Student: The target is a DUF2760 domain-containing protein, and its mostly helical site mixes small nonpolar patches with charged and polar side chains. How does a binder cover the oily parts without stranding a charge away from water?

The target sequence: MSLGTAFRAFFGSLFNSEVSERVRAALDDEPSPAKIEATPPAPAPPKPPVRSDAIALLATLQREARLVDLIQEKLDSFSDAQVGAAARSCLQQSAATLDRIVGLKPMVEGSEGQSITVPEDASAAAYQWIGEGSGNQGQLVHHGWHATRLDLPEWTGQDADARVVAPAQVKR

The starting minibinder, 69 residues long: SLEERERALVRLARETEDTMDATEGIDDPALRRHNLAMLNAILGYADANGINNPALAMKVLSLMRRLQQ

Co-folded model of the target and the binder:
């Protein structure tokens, strides 16, 4: 890879004092020149862009479903019909978005009230017992949720903007 | 089609917003009622017809909020 600039050929005698014989490609009046180096040779690879997965998820839900707008709206001044109409749209799209990027599935197949057997090696993070007792059989109260994927968009913006959930919109 | 109806609702919301912007600061109760009626119709029609557009829904709520002051 080379980087030609107009000034490099002009400075040829200075830059070429050590390289002119062995590096004729450095004459970039279109040879395959090395770029003119005033610093160490190859720059370090750029570090990967970093944005918290939490911000990425929130940004995606706001962009696609306006979920943050819905959560932050003071809904008590609207009628039930107005709230229902707006919330239904946002929640339906949020469900579609979460299905696409997180693939939410029940932790346990079954209906509420159904008897289930909790695996003996189940972690407290995966299964929560309600009430006292022993044994590994119980009644399903809630099927739980788990993520089968985490397909969040990569951050391609500036590091300084990594916590922007949604841009402000300004009309001229 | 459903897409054509969705686009028509988006256009109508934009036109209502433009009317509100152009009459900013004018105290006209009949105009305020008309704008509210239009916004309610947009939101109700989208919901009743399964038009799932969160951006439209939240824009309409925001415009209703402006009319409430």
């Amino acid at each position: 890879m080379s980087l030609g600039t107009a000034f490099r050929a002009f400075f040829g005698s200075l830059f070429n004092s050590e390289v002119s014989e062995r590096v004729r490609a450095a004459l970039d009046d279109e040879p395959s020149p090395a770029k003119i180096e005033a610093t160490p040779p190859a720059p370090a690879p750029p570090k990967p862009p970093v944005r918290s997965d939490a911000i990425a998820l929130l940004a995606t839900l706001q962009r696609e479903a306006r979920l943050v707008d819905l959560i932050q709206e003071k809904l008590d001044s609207f009628s039930d019909a107005q709230v229902g109409a707006a919330a239904r749209s946002c929640l339906q799209q949020s469900a579609a978005t979460l299905d696409r990027i997180v693939g939410l599935k029940p932790m346990v197949e079954g209906s509420e009230g159904q008897s289930i057997t909790v695996p003996e090696d189940a972690s407290a993070a995966a299964y929560q017992w309600i009430g006292e007792g022993s044994g590994n059989q119980g009644q399903l109260v809630h099927h739980g949720w788990h993520a089968t994927r985490l397909d969040l968009p990569e951050w391609t913006g500036q590091d300084a903007d990594a916590r922007v959930v949604a841009p402000a919109q300004v009309k001229r | 089609s459903l897409e054509e109806r969705e686009r028509a609702l988006v256009r109508l919301a934009r036109e209502t917003e433009d009317t509100m912007d152009a009459t900013e600061g004018i105290d006209d109760p009949a105009l305020r009622r008309h704008n509210l009626a239009m916004l309610n119709a947009i939101l109700g029609y989208a919901d009743a017809n399964g038009i799932n557009n969160p951006a439209l829904a939240m824009k309409v709520l925001s415009l209703m909020r402006r009319l409430q002051q």

Tutor: Every structure and outcome here is predicted from modeled target–binder complexes, not measured. The binder faces the site mainly with helices 2 and 3 and the loop between them.

Student: What does Asn40Asp, in helix 2, do?

Tutor: By the model, this design is more likely to bind, and it becomes the current lead. Both side chains hydrogen-bond to target Gln82, which binder Met64 now also touches. The carboxylate may be a better acceptor for that glutamine.

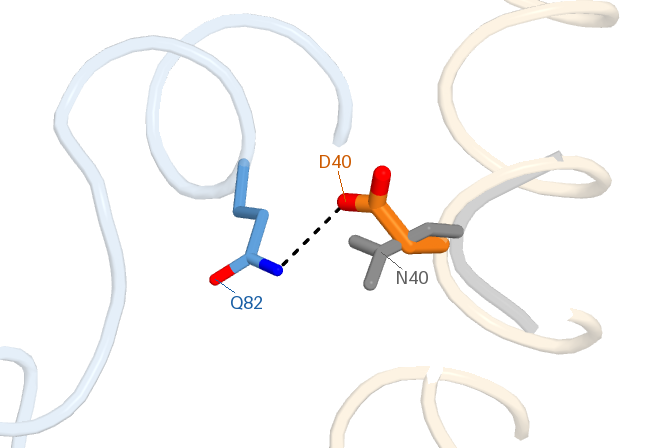
Asn40Asp beside target Gln82, with the old side chain gray, the new one orange and the target blue. In every panel, a dashed line is a polar contact in that particular model; a bond that most other predictions lack is treated as absent in the text.

Student: And Leu43Phe, on the same helix?

Tutor: Binding becomes far less likely in the model, so leucine stays. It rests against target Gln82 and Ala85, whereas phenylalanine meets Ala85 and Ala86. Binder Asp47 loses its contact with target Ala85, and the salt bridges to target Lys171 disappear. The ring may be too bulky here.

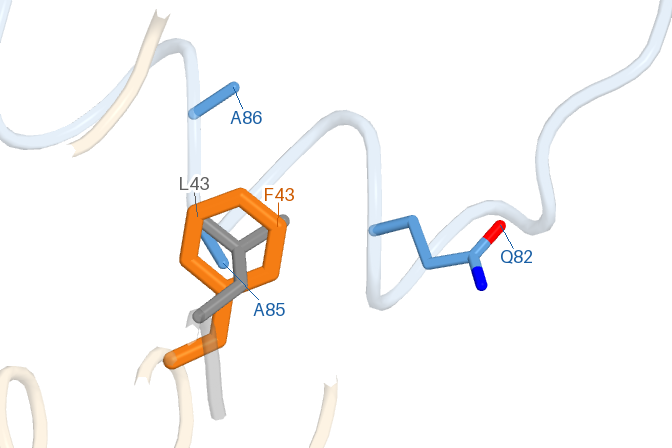
Leu43Phe with target Gln82, Ala85 and Ala86.

Student: What about Met58Arg with Gln68Asn, in helix 3?

Tutor: The model finds this design far less likely to bind and cannot place it reliably. In the current lead, Met58 lies against target Arg66, Asp69, Leu70 and Cys90, and Gln68 hydrogen-bonds to target Ser77. Arginine might bury a charge and asparagine might fall short, but their effects cannot be separated.

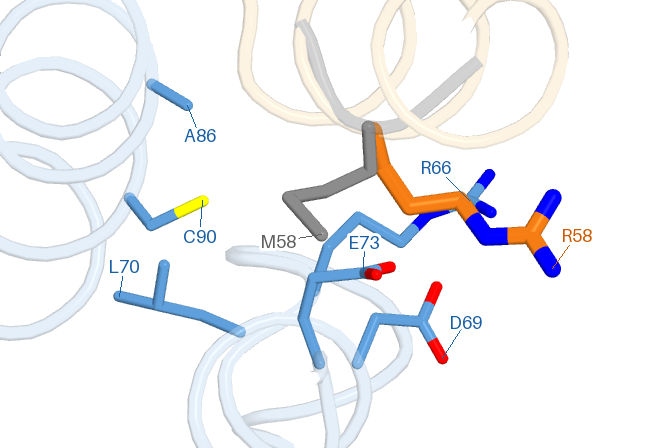
Met58Arg laid onto the earlier pose, near target Arg66, Asp69, Leu70 and Cys90.

Student: How do Leu43Tyr and Arg65Tyr fare together?

Tutor: They leave the design far less likely to bind, by the model, with no trustworthy geometry. In helix 3, Arg65 normally forms a salt bridge with target Glu73, hydrogen-bonds to the backbone of Lys74 and leans on Lys74 and Phe78. Tyrosine lacks that charge, and a ring at binder position 43 may again crowd the interface.

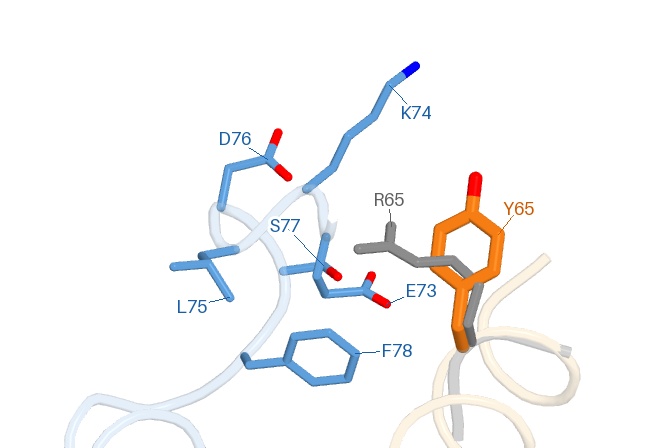
Arg65Tyr laid onto the earlier pose, near target Glu73, Lys74 and Phe78.

Student: And Asn52Val in the loop, with Met64Ile in helix 3?

Tutor: This design is predicted to be more likely to bind, and both edits enter the current lead. Valine trades a hydrogen bond to target Ser89 for packing against Ser89, Gln92 and Gln93. Isoleucine keeps target Phe78 but loses Gln82, and the salt bridges to Lys171 go too. Broader loop packing could explain the gain, though neither edit is tested alone.

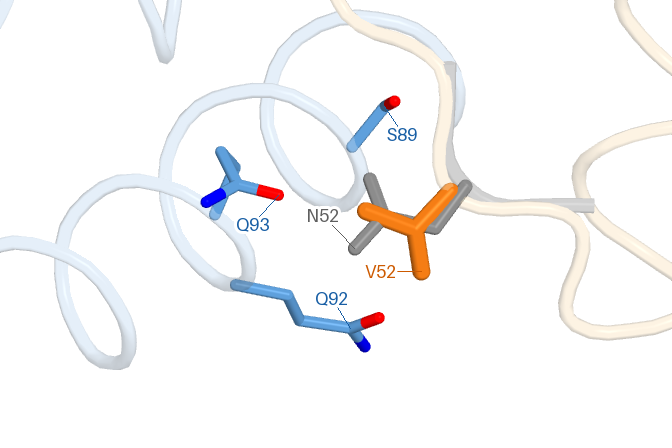
Asn52Val with target Ser89, Gln92 and Gln93.

Student: What happens with Glu15Gln and Asp40Asn?

Tutor: The model rates binding about equally likely, so the current lead keeps Glu15 and Asp40. Position 15, in helix 1, has no lasting target contact either way, and Asn40 still hydrogen-bonds to target Gln82. Aspartate's earlier advantage does not show here, and the contacts don't say why.

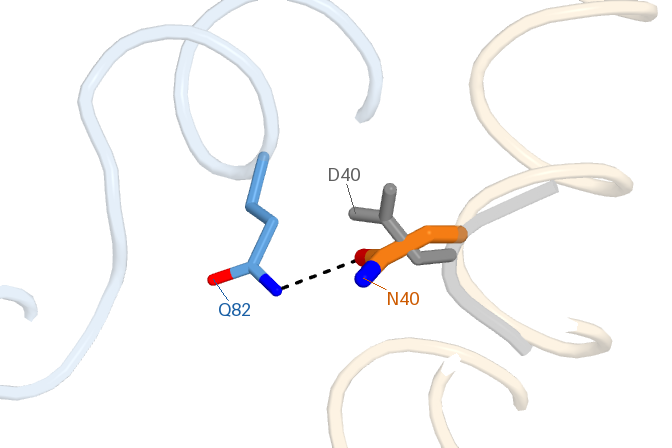
Asp40Asn beside target Gln82.

Student: What does Met58Ile do?

Tutor: It is about as likely to bind, by the model, and is not kept. Isoleucine covers the same target residues, Arg66, Asp69, Leu70 and Cys90, although binder Arg65 loses its hydrogen bond to target Lys74. Another nonpolar side chain can apparently fill this spot.

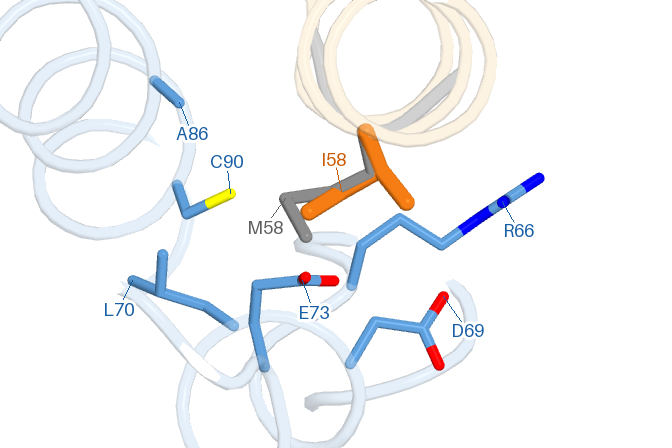
Met58Ile among target Arg66, Asp69, Leu70 and Cys90.

Student: And Ser62Arg, a turn further along helix 3?

Tutor: The predicted likelihood of binding hardly changes, and the current lead stands. Neither serine nor arginine holds a steady contact with the target here.

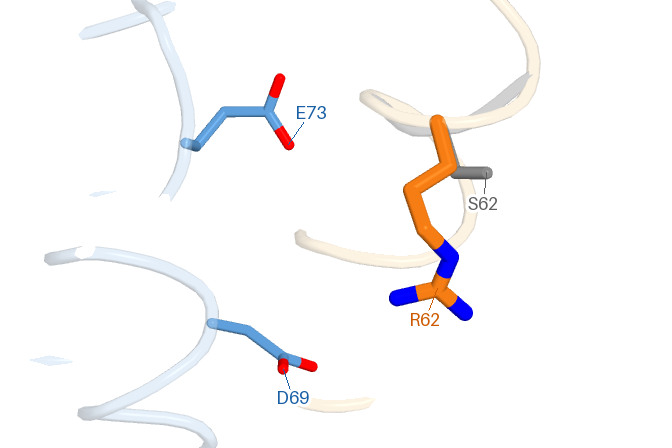
Ser62Arg with target Asp69 and Glu73.

Student: What about Ala37Glu with Leu67Gly?

Tutor: By the model, binding is about as likely as before, so neither is carried forward. These positions, in helices 2 and 3, make no persistent target contact before or after, which may explain their tolerance.

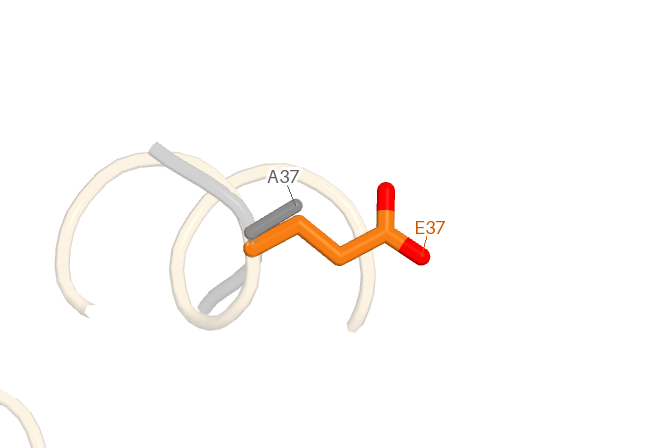
Ala37Glu, with no target residue close enough to draw.

Student: How does Asp47Glu, in helix 2, fare?

Tutor: That design is far less likely to bind, by the model. Aspartate touches target Ala85 and forms a salt bridge with Arg88. Glutamate keeps both and adds packing against Arg88, so the contacts don't explain the drop. Perhaps its extra methylene fits awkwardly; keeping the charge is evidently not enough.

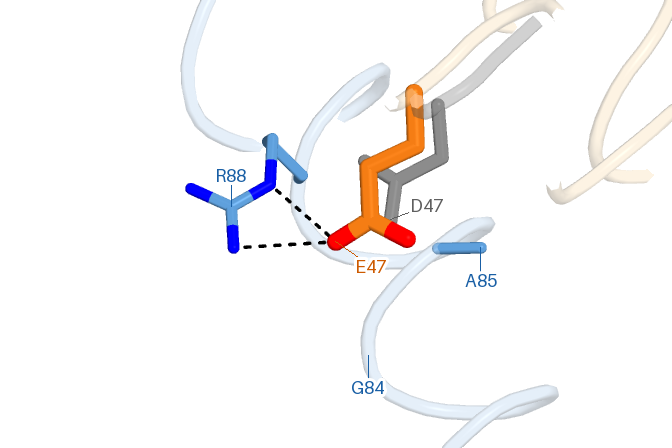
Asp47Glu with target Gly84, Ala85 and Arg88.

Student: And Asp40His with Pro54Tyr?

Tutor: The model makes binding far less likely and settles on no dependable complex. Pro54, at the start of helix 3, nestles against target Ala65, Arg66, Cys90 and Gln93, where tyrosine may not fit. Histidine could also disturb the hydrogen bond to target Gln82.

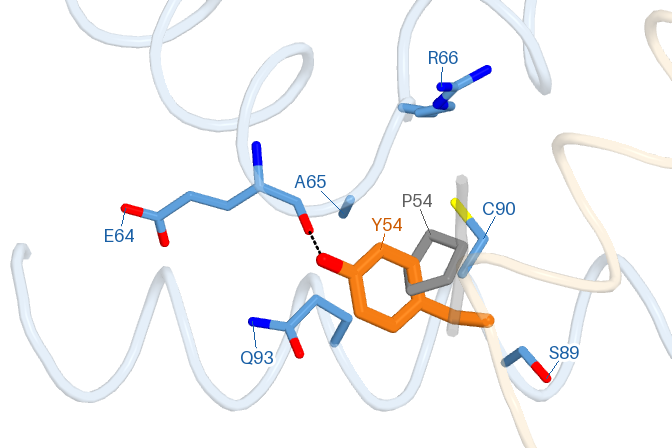
Pro54Tyr near target Ala65, Arg66, Cys90 and Gln93.

Student: What do Asn53Gln and Pro54Asn give?

Tutor: A design predicted far less likely to bind, with an uncertain placement. Loop residue Asn53 hydrogen-bonds through its backbone to target Ser89. Proline restricts backbone motion, so replacing it may loosen that arrangement as well as lose nonpolar packing, though the glutamine could contribute.

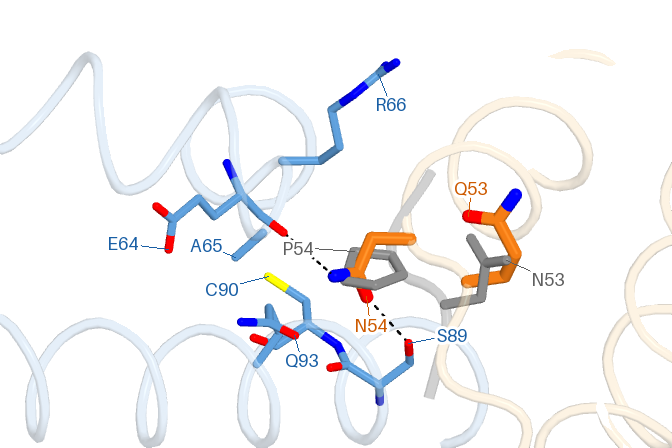
Asn53Gln and Pro54Asn near target Arg66, Ser89, Cys90 and Gln93.

Student: What about Ala57Phe with Arg65Asn, both in helix 3?

Tutor: Binding is far less likely, according to the model. Alanine touches target Ala86; phenylalanine also reaches Ala85 and Ser89, but binder Leu43, Val52 and Met58 lose target Ala85, Ser89 and Cys90, respectively, as if wedged away. Asn65 keeps target Phe78 but loses the Glu73 salt bridge and Lys74 hydrogen bond. Either edit could be responsible.

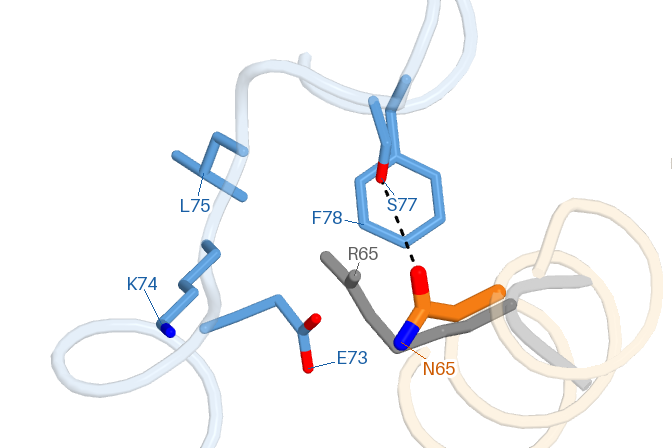
Arg65Asn with target Glu73, Lys74 and Phe78.

Student: And Asp47Trp with Met58Arg?

Tutor: This pair is far less likely to bind, by the model, and yields no credible pose. Tryptophan cannot replace the salt bridge to target Arg88, and arginine brings charge toward target Leu70 and Cys90. Both are plausible costs.

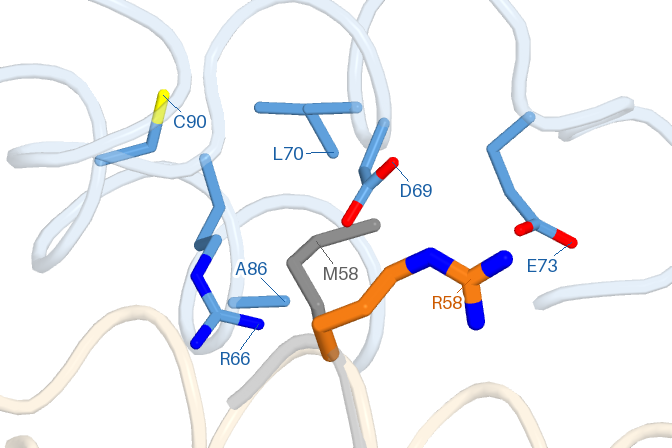
Met58Arg near target Arg66, Asp69, Leu70 and Cys90.

Student: What if Met58Arg comes with Pro54Val?

Tutor: Again the prediction is far less likely binding, with the new contacts unresolved. Both original residues lie against target Arg66 and Cys90, so the edits may disrupt one shared patch. Met58Arg accompanies a different edit in each of these losses, which makes it suspect without isolating it.

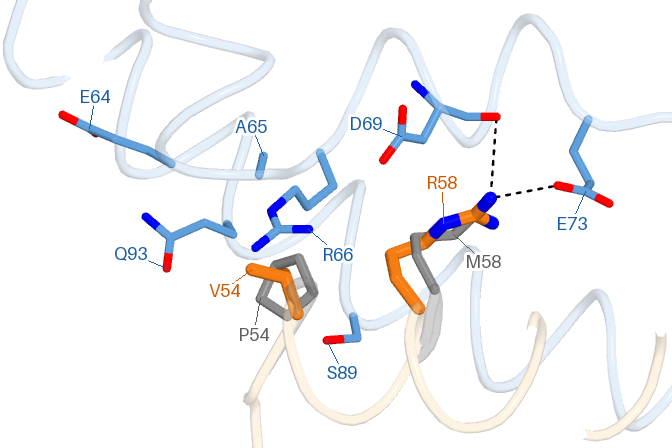
Pro54Val and Met58Arg near target Ala65, Arg66, Asp69 and Gln93.

Student: How about Asp47Pro with Met58Ile?

Tutor: The model judges it far less likely to bind. Proline touches target Ala85 and Arg88 but forms no salt bridge, and added contacts with target Ala86 and Ser89 don't compensate. Isoleucine keeps methionine's contacts and is neutral alone, which points to Asp47Pro. Besides removing the charge, proline may distort helix 2.

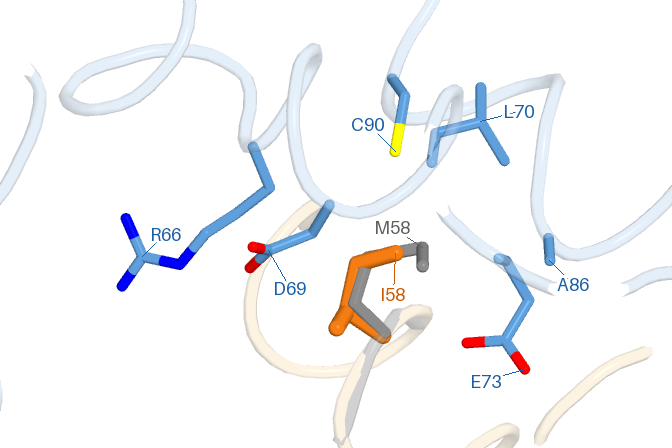
Met58Ile with target Arg66, Asp69, Leu70 and Cys90.

Student: And Gly44Met, in helix 2, with Ser62Arg?

Tutor: By the model, this design is more likely to bind, and it becomes the current lead. Where glycine and serine have no stable contacts, Met44 lies against target Ala81 and Gln82, and Arg62 forms a salt bridge with target Asp69. Binder Met58 gains target Glu73, while Arg65 loses its hydrogen bond to target Lys74. Since Ser62Arg alone changes little, methionine seems to make the difference, through its own packing or by helping the arginine engage.

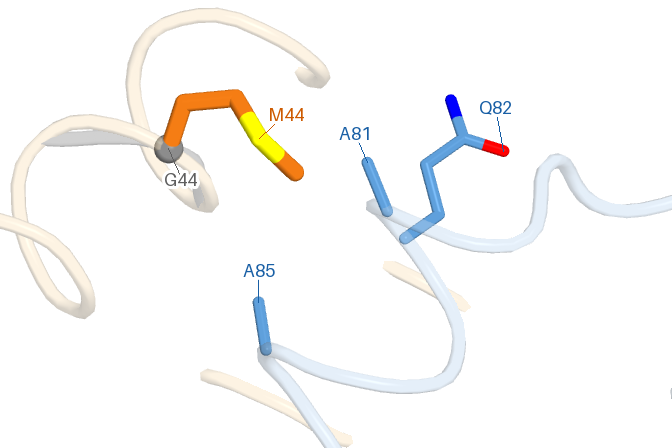
Gly44Met with target Ala81, Gln82 and Ala85, the old binder laid onto the new pose.

Student: What does Met58Asn do?

Tutor: It makes binding less likely in the model, so methionine stays. Asparagine still touches target Arg66 and Asp69 and hydrogen-bonds to the latter, but loses Leu70, Glu73 and Cys90. Binder Arg65 regains its bond to target Lys74. The added hydrogen bonds apparently don't repay the lost packing.

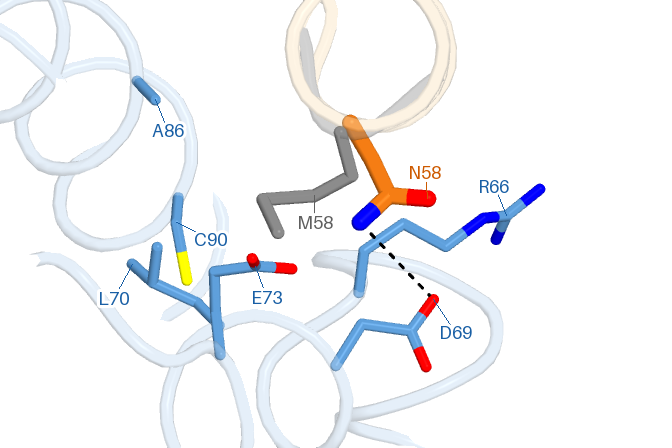
Met58Asn among target Arg66, Asp69, Leu70, Glu73 and Cys90.

Student: Which design is best overall?

Tutor: The one carrying Asn40Asp, Gly44Met, Asn52Val, Ser62Arg and Met64Ile. By the model, it is far more likely to bind than the start, and its interface is confidently predicted.

Its sequence: SLEERERALVRLARETEDTMDATEGIDDPALRRHNLAMLDAILMYADANGIVNPALAMKVLRLIRRLQQ

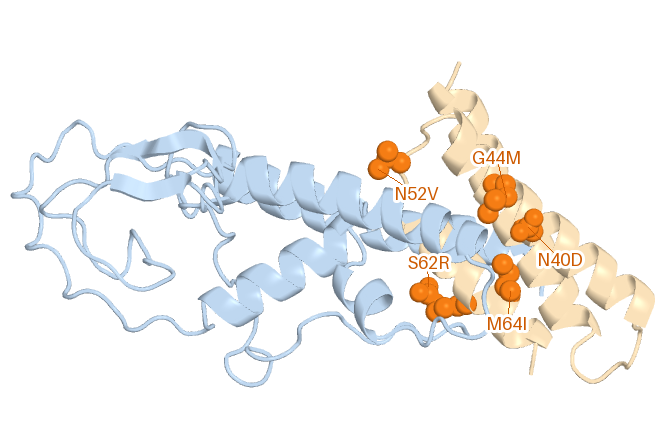
The final complex, with the target pale blue, the binder pale orange and side chains that differ from the start as orange spheres.

Student: So what does this target want from a binder?

Tutor: The predictions favor closely fitting nonpolar side chains: Leu43, Met44 and small Ala57 along the target helix from Ala81 to Ala86, Val52 against target Ser89, Gln92 and Gln93, and Pro54 with methionine or isoleucine at 58 around target Arg66 and Cys90. Binder Leu61 and Ile64 cover target Phe78.

Around that packing they favor matched charges, with binder Asp47, Arg62 and Arg65 meeting target Arg88, Asp69 and Glu73, respectively. Hydrogen bonds link aspartate or asparagine at 40 to target Gln82, and Gln68 to target Ser77.

They disfavor phenylalanine at binder position 43, glutamate or proline at 47, and asparagine at 58. Replacing Pro54 or Arg65, enlarging Ala57 and putting arginine at 58 also look risky, although that evidence comes only from paired edits.